Reshaping a minibinder against a TonB C-terminal domain-containing protein

The surface covered by the binder ran along an exposed strand near the target's C-terminus, with helices to one side and a long loop to the other. The target was a TonB C-terminal domain-containing protein from Pedobacter, possibly just one domain of it, and the binder was a 63-residue miniprotein. Every structure and binding effect described here was computed, and nothing was measured.

Target sequence: MVMKHLLITTFLACTFFVAAAQDDEKAGRFLANCSWISAESHQRYSSLPDYQGKLMQFAIAVKVNKAGLAEQVLLFDKDQLLDSILREKTATAEIMAEKSAFANVPGSVVVCYVTLQNMHAEPENKARNPDPRIRAQALEKLRPFSTVRIIDPFIIAMGAL

Starting binder: IIYILPIPDKKNKKYKILKFNLDNLTKEKAEEILKQIRKFLKKYGYDEKSFEYVKKQVEKYVK

This is the structural model for those sequences.
């Protein structure tokens, strides 16, 4: 009895993992294409006294309803300086209006770590190792009954021009 | 991991987004990416100095 339940649970988890990986790519590509940065935002970033060698990071949590539509967007772990750089309201509106990018992850919370990388800095990418606390924060804020999906991070290359 | 290069479109006060992957970048793949970047920059009014600046940044990722 216990061995059967463990085997079934393990098999189901492997199946969901494969499907989740493919579904995550669509959501991740959409989030990366949102209008997070403008010319004004880039100019403000370039004016920061310590942008040389500093990574600026935040996490996106998107609560997806049963219909595969975003119903809530939250940003976590945001550096306070990012308030003046990110077009958060604009990007949130884009996420809330999207019809297809989350269709394959209904009833879940999609979590994505984002780094604004100064292109003059050393090519170090800490965003590859998402902080497990982000998952816990998203679950607590958005609903304990939602499936949390931590998707591949993306990097916004700042200062390249 | 997706790198997002926001390129200002000086004529329209908008950004155009070029996306590329800098993971495990070979010299050959970097040349392909840089060819696309050069074409993109030229389209939006940037000169060869701007391209050389971006090229130096991309080349840091070449193994």
């Amino acid at each position: 009895m216990v061995m059967k339940h463990l085997l079934i649970t393990t098999f189901l988890a492997c199946t969901f993992f494969v499907a989740a990986a493919q579904d995550d790519e669509k959501a991740g590509r959409f989030l990366a294409n949102c209008s997070w940065i403008s010319a004004e935002s880039h100019q403000r970033y370039s004016s920061l006294p310590d942008y040389q060698g500093k990574l600026m990071q935040f996490a996106i949590a998107v609560k997806v309803n049963k219909a595969g539509l975003a119903e809530q967007v939250l940003l976590f772990d945001k550096d306070q300086l990012l308030d003046s750089i990110l077009r958060e309201k604009t990007a949130t509106a884009e996420i809330m209006a999207e019809k297809s990018a989350f269709a394959n992850v209904p009833g879940s919370v999609v979590v994505c770590y984002v780094t604004l990388q100064n292109m003059h800095a050393e090519p170090e990418n800490k965003a590859r190792n998402p902080d497990p606390r982000i998952r816990a924060q998203a679950l607590e804020k958005l609903r304990p009954f939602s499936t949390v999906r931590i998707i591949d991070p993306f990097i916004i290359a700042m200062g390249a021009l | 991991i997706i790198y997002i290069l926001p390129i200002p479109d000086k004529k329209n006060k908008k950004y155009k987004i070029l996306k590329f992957n800098l993971d495990n970048l070979t010299k050959e793949k970097a040349e392909e990416i840089l060819k696309q970047i050069r074409k993109f920059l030229k389209k939006y009014g940037y000169d060869e100095k701007s391209f050389e600046y971006v090229k130096k940044q991309v080349e840091k990722y070449v193994k």

In the starting model, the binder's first strand lay alongside the target's strand, with Ile2 and Ile4 making backbone hydrogen bonds to it. The binder's second strand faced the helical side, and its second helix faced the loop around the target's Met119 and His120. Each variant was built on the running best and compared with it.

Bearing Leu5Phe, Leu41Trp and Tyr53Arg, the binder was predicted to bind with about unchanged strength, so the starting design remained the running best. Phe5, in the first strand, reached the target's Leu161, which Trp41 in the first helix touched as leucine had. Arg53, in the second helix, gave up tyrosine's contact with the target's His120. The binder shifted, and its gains and losses may have cancelled.

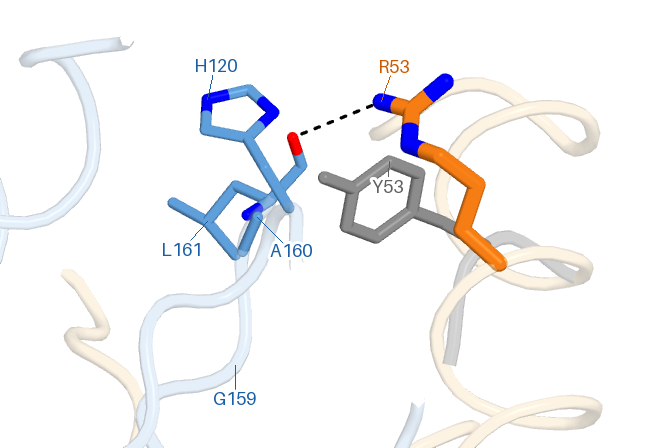
Tyr53Arg near the target's His120 and Leu161, with the old side chain in gray, the new one in orange and target residues in blue. Dashes in these pictures mark polar contacts in a single prediction; some don't hold up in repeat predictions, and the text doesn't count them.

With Ile2Lys, predicted binding was diminished. Ile2 had bonded through its backbone to the target's Ile155, and the lysine variant could not be placed reliably on the target. Lysine can make the same backbone bond, so the contacts offered no explanation.

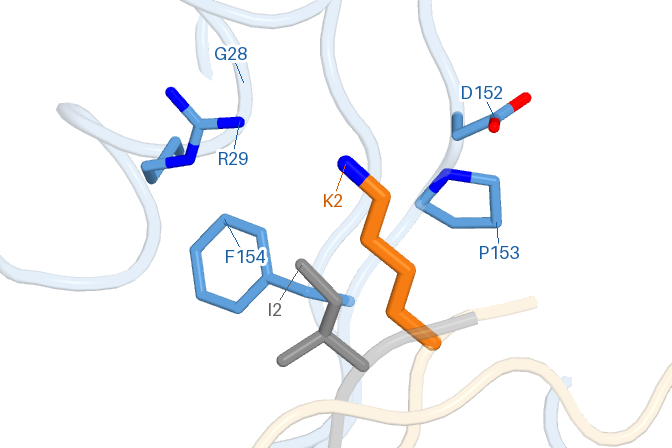
Ile2Lys near the target's Arg29, Pro153 and Phe154.

The computed effect of Ser50Asp, judged against the running best, was a reduction in binding. Ser50, in the binder's second helix, had only grazed the target's Leu161. A charge beside that hydrophobic residue might have been unwelcome, but the model was too uncertain to tell.

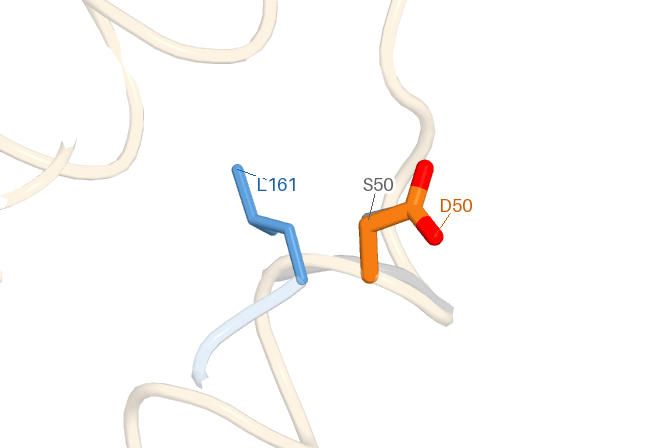
Ser50Asp, laid onto the earlier design's pose, beside the target's Leu161.

For the Asp23Tyr variant, the expected strength of binding shrank. Asp23, in a binder loop, had formed a salt bridge with the target's Arg128, which neutral tyrosine cannot do. That loss may have mattered in this design, though no trustworthy arrangement emerged to confirm it.

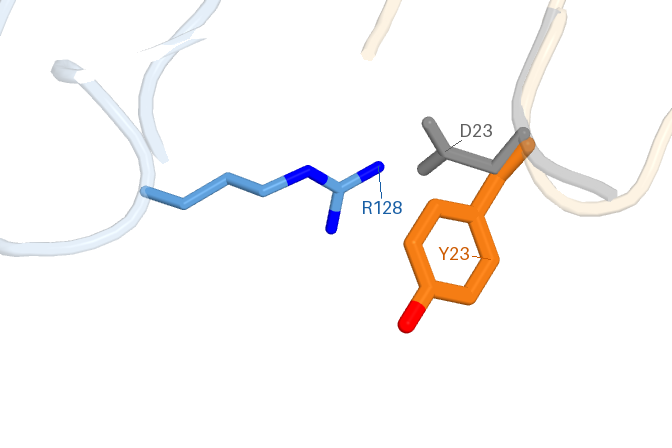
Asp23Tyr, laid onto the earlier design's pose, beside the target's Arg128.

Carrying Ile4Phe, Tyr15Phe and Lys60Arg, the binder was predicted to bind less strongly. Ile4 had nestled against the target's Ala32 and Phe154, where a ring might be too bulky. Tyr15, in the second strand, had rested on the target's Ser38, Ala39 and His42, while Lys60, in the second helix, had hardly reached the target. The new complex was uncertain, and no single replacement could be blamed.

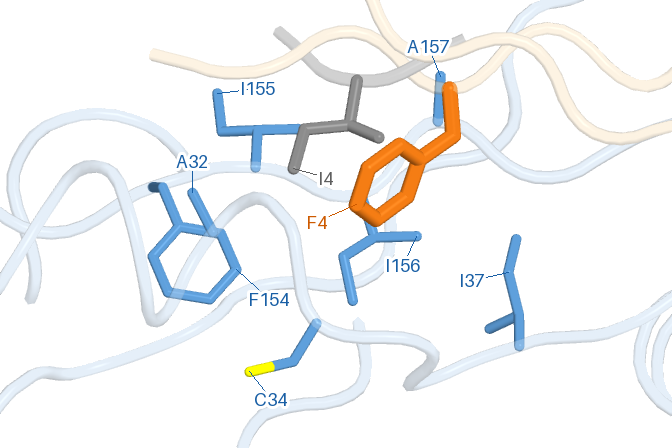
Ile4Phe among the target's Ala32, Ile37 and Phe154.

With Ile2Lys, Pro6Val and Lys60Gln together, predicted binding was enhanced, and all three were carried forward. The binder shifted, and Lys2 formed a salt bridge with the target's Glu25, lay against Gly28, Arg29 and Phe154, and made backbone bonds to Pro153 and Ile155. Where Pro6 had simply touched the target's Ala157, Val6 made backbone bonds to Ala157 and Gly159. Gln60 settled against the target's Pro123.

Proline lacks the backbone NH that a strand uses for pairing, so valine plausibly let the pairing extend. That was an inference, since Pro6Val was never tried alone. Still, the lysine that had fared worse by itself belonged to a better design in this company.

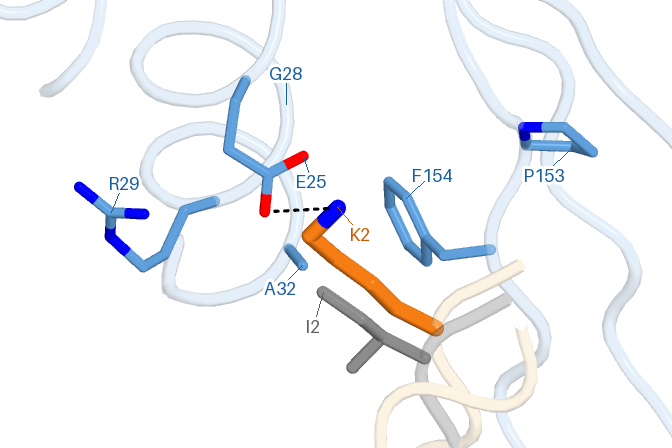
Ile2Lys beside the target's Glu25, Arg29 and Phe154.

The modelled effect of Leu5Phe, this time alone, was a reduction in binding. Phenylalanine touched the target's Met119 and Ala157, just as leucine did in the running best, but the salt bridge from the binder's Lys2 to the target's Glu25 disappeared. The ring may have nudged the strand without adding a useful contact.

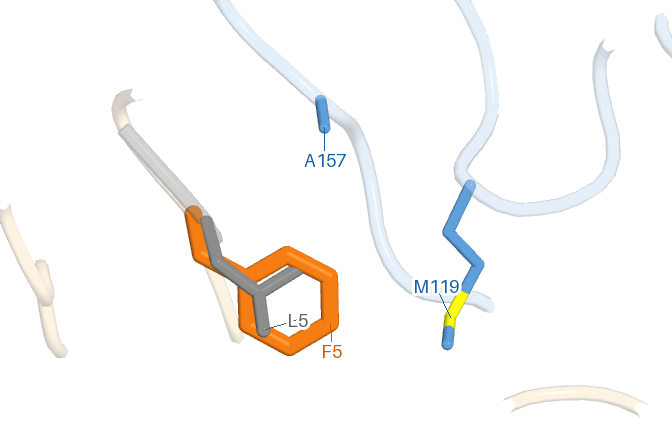
Leu5Phe against the target's Met119 and Ala157.

For Tyr3Met, the predicted strength of binding fell. Tyr3, in the first strand, had covered the target's Ile155 and Ala157, whereas methionine reached only Ile155. The binder's Leu5 also lost Ala157, and its Tyr46 lost a hydrogen bond to the backbone of the target's Ala160. A broad ring seemed to cover this face of the strand better than a thin, flexible chain.

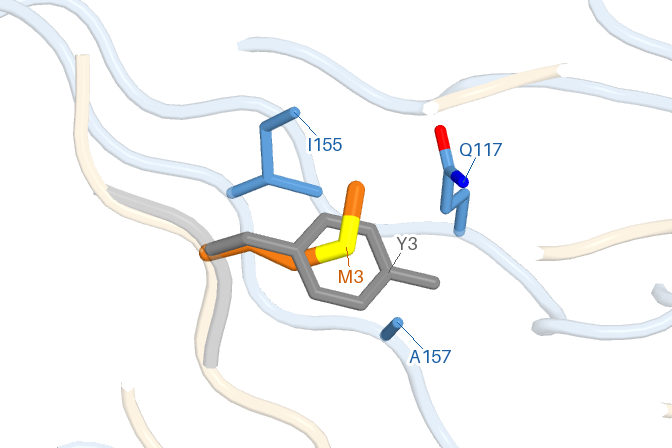
Tyr3Met near the target's Gln117, Ile155 and Ala157.

Bearing Gln60Asp, the binder was expected to bind less strongly. Aspartate left the target's Pro123 and formed a salt bridge with Lys126 in the same loop. Exposed ion pairs often gain little over contact with water, which may be why this one failed to compensate.

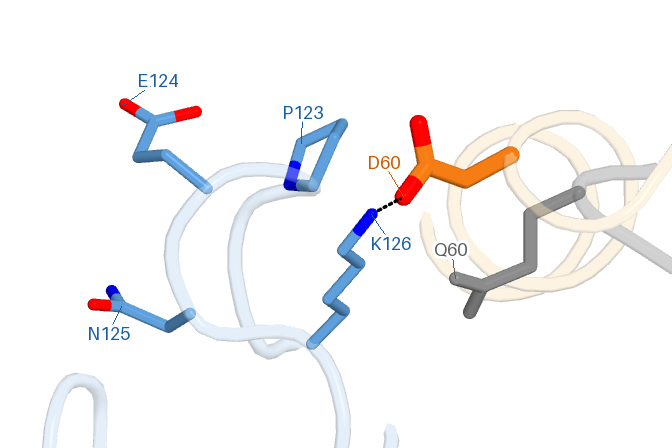
Gln60Asp beside the target's loop from Pro123 to Lys126.

With Lys2Glu, Ile4Leu and Tyr46Trp, computed binding was diminished. Glu2 kept its backbone bond to the target's Ile155 but lost lysine's other contacts, including the salt bridge to Glu25, whose charge it now shared. Leu4 preserved isoleucine's contacts. Trp46, in a binder loop, spread over the target's Met119 and Gly159 to Leu161 but lost the hydrogen bond to Ala160, and several other binder residues lost contacts too. The charge reversal was a likely contributor, though it was not isolated.

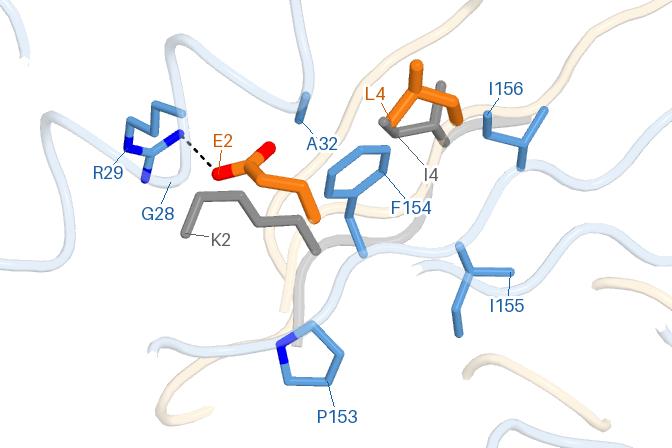
Lys2Glu and Ile4Leu near the target's Arg29, Ala32 and Phe154.

The predicted effect of Tyr15Leu was a large improvement, and the leucine joined the running best. Tyr15 had been hydrogen bonding to the backbone of the target's Ser38 and Ala39, while touching both and His42. Leucine gave up those bonds, kept the three neighbours and added the target's Ile37. A compact, branched hydrophobic group apparently fitted this patch well enough to outweigh the lost polar interactions.

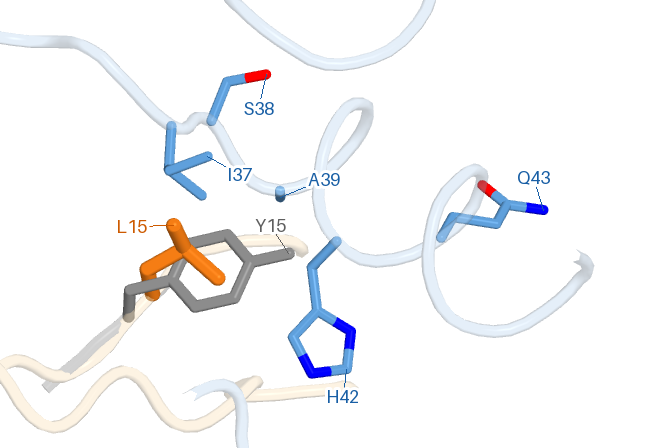
Tyr15Leu against the target's Ile37, Ser38, Ala39 and His42.

For Ile1Met, the modelled strength of binding stayed about the same, and isoleucine was retained. Methionine kept the contacts with the target's Pro153 and Ile155 and added Phe154. At the binder's very tip, either hydrophobic side chain seemed to serve.

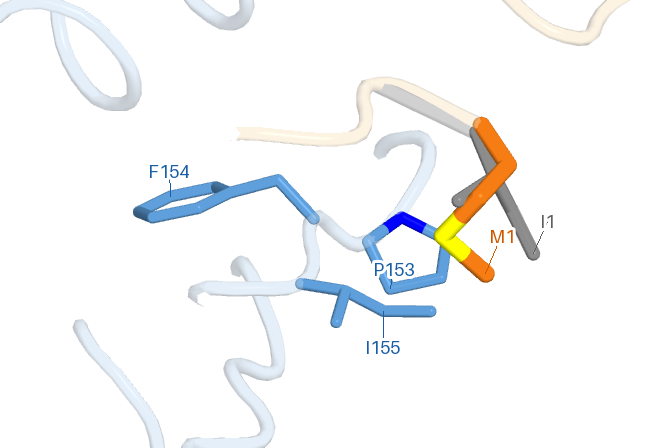
Ile1Met beside the target's Pro153, Phe154 and Ile155.

Carrying Tyr53Asp, the binder was predicted to bind more strongly, and this became the running best. Tyrosine had only leaned on the target's His120, whereas aspartate both touched it and hydrogen bonded to it. The binder's Ser50 lost its own bond to that histidine, but its Gln57 gained contact with the target's Met119 and a bond to the backbone of Asn118. A short carboxylate is a natural partner for histidine, and it may have let the helix sit more closely against the loop.

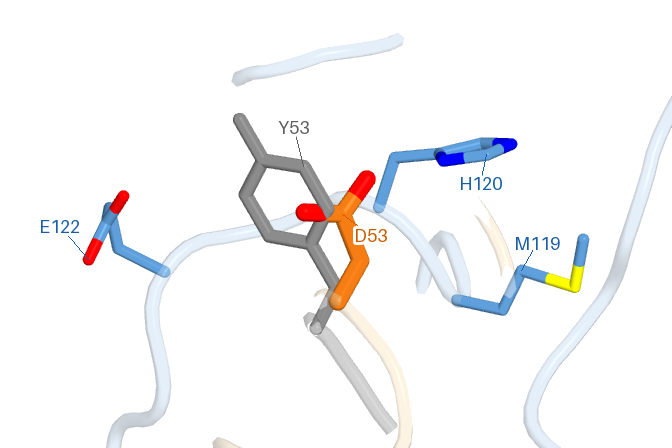
Tyr53Asp near the target's Met119, His120 and Glu122.

With Val58Ile, expected binding was essentially preserved, and valine stayed. Neither side chain at this position in the second helix made lasting contact with the target, so the extra carbon had little chance to matter.

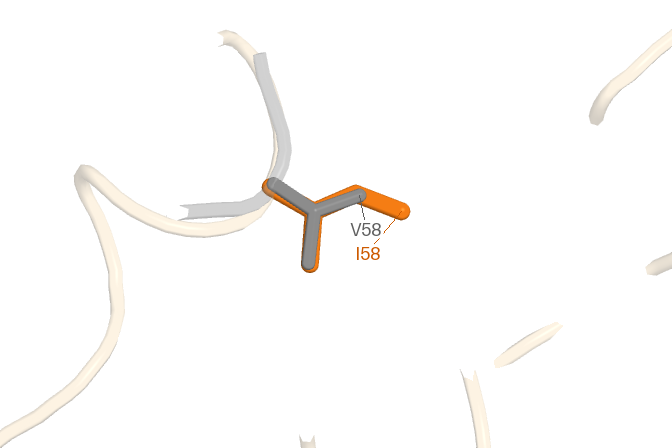
Val58Ile, with no target residue close enough to be drawn.

The computed effect of Asp23Ser, Ser50Asp and Tyr61Phe was roughly neutral, and none was kept. By now Asp23 lay near the target's like-charged Asp152, and serine turned that encounter into a hydrogen bond. Asp50 made firmer contact with the target's Met119 and His120, as did Phe61, in the second helix, with Ile155. The binder's Leu41 lost Met119, however, and the appealing local changes brought no clear gain. Asp50, unfavorable alone in the starting design, was tolerated in this setting.

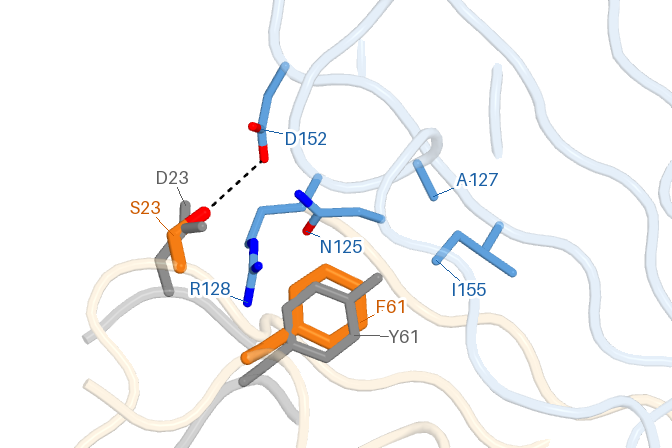
Tyr61Phe and Asp23Ser near the target's Arg128, Asp152 and Ile155.

For Leu15Phe, the predicted strength of binding shrank. Phenylalanine still touched the target's Ile37, Ser38 and Ala39 but lost His42. Since tyrosine had missed Ile37, leucine alone spanned the whole patch, suggesting that shape mattered here as well as hydrophobicity.

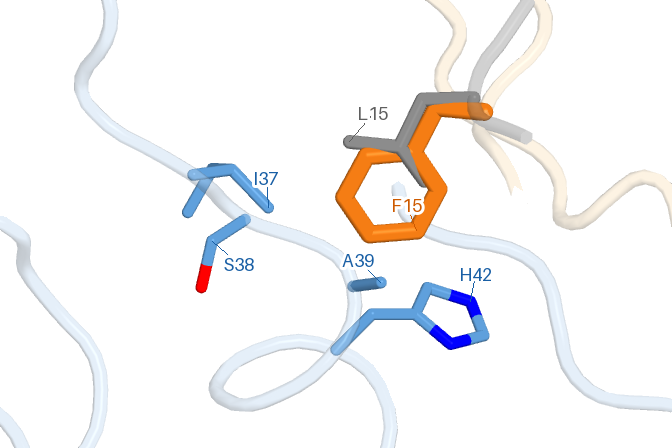
Leu15Phe beside the target's Ile37, Ser38, Ala39 and His42.

Bearing Lys2Ala, the binder was modelled as binding less strongly. It took up a different position, with Ala2 against the target's His42, and lysine's salt bridge to Glu25 and backbone bonds to Pro153 and Ile155 were gone. In this background, lysine appeared to help hold the strand in register.

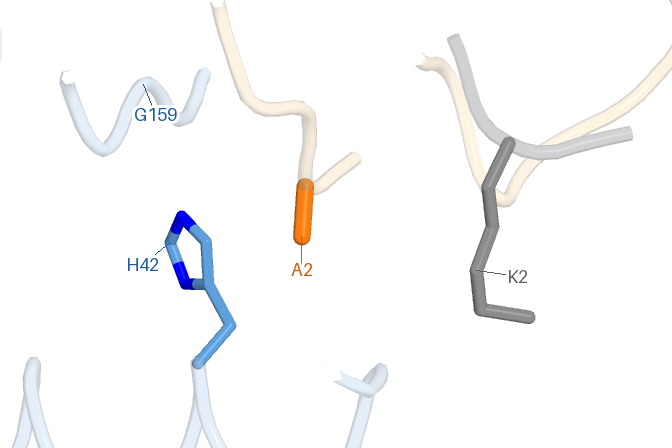
Lys2Ala, with the old binder laid onto the new pose, near the target's His42 and Gly159.

The best design overall therefore carried Ile2Lys, Pro6Val, Tyr15Leu, Tyr53Asp and Lys60Gln. It was predicted to bind far better than the starting design, and its interface was modelled with confidence.

Final binder: IKYILVIPDKKNKKLKILKFNLDNLTKEKAEEILKQIRKFLKKYGYDEKSFEDVKKQVEQYVK

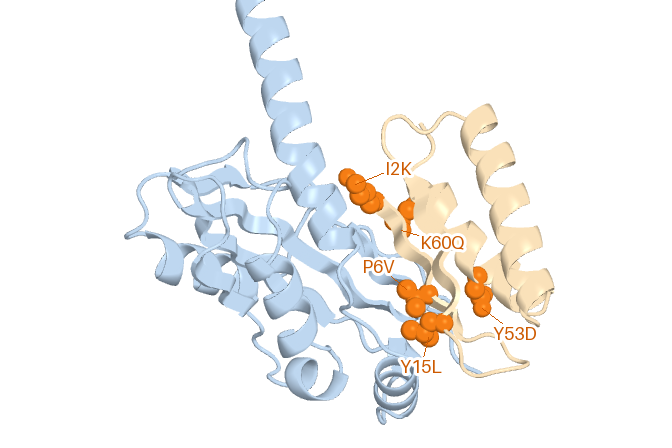
The whole final complex, with the target in pale blue, the binder in pale orange and the side chains that differ from the start as orange spheres.

The predictions favored a binder whose first strand paired with the target's backbone from Pro153 to Gly159. Along that strand, they favored lysine at position 2 facing the target's Glu25, though only once valine at 6 and glutamine at 60 were present. Valine supplied backbone bonds that proline had not. Tyrosine suited position 3, over the target's Ile155 and Ala157, and the best design kept aliphatic side chains at 4, against Ala32 and Phe154, and at 5, against Met119.

On either side of the strand, the clearest predicted preferences were leucine at binder position 15, spanning the target's patch from Ile37 to His42, and aspartate at 53, bonding to His120, with the binder's Gln57 fastening the same loop. Positions 1 and 58 tolerated conservative replacements. The predictions argued against rings at 5 and 15, methionine at 3, aspartate at 60, and alanine or probably an acid in place of Lys2. They also cautioned against counting on a new salt bridge or hydrogen bond without checking what the rest of the interface gave up for it.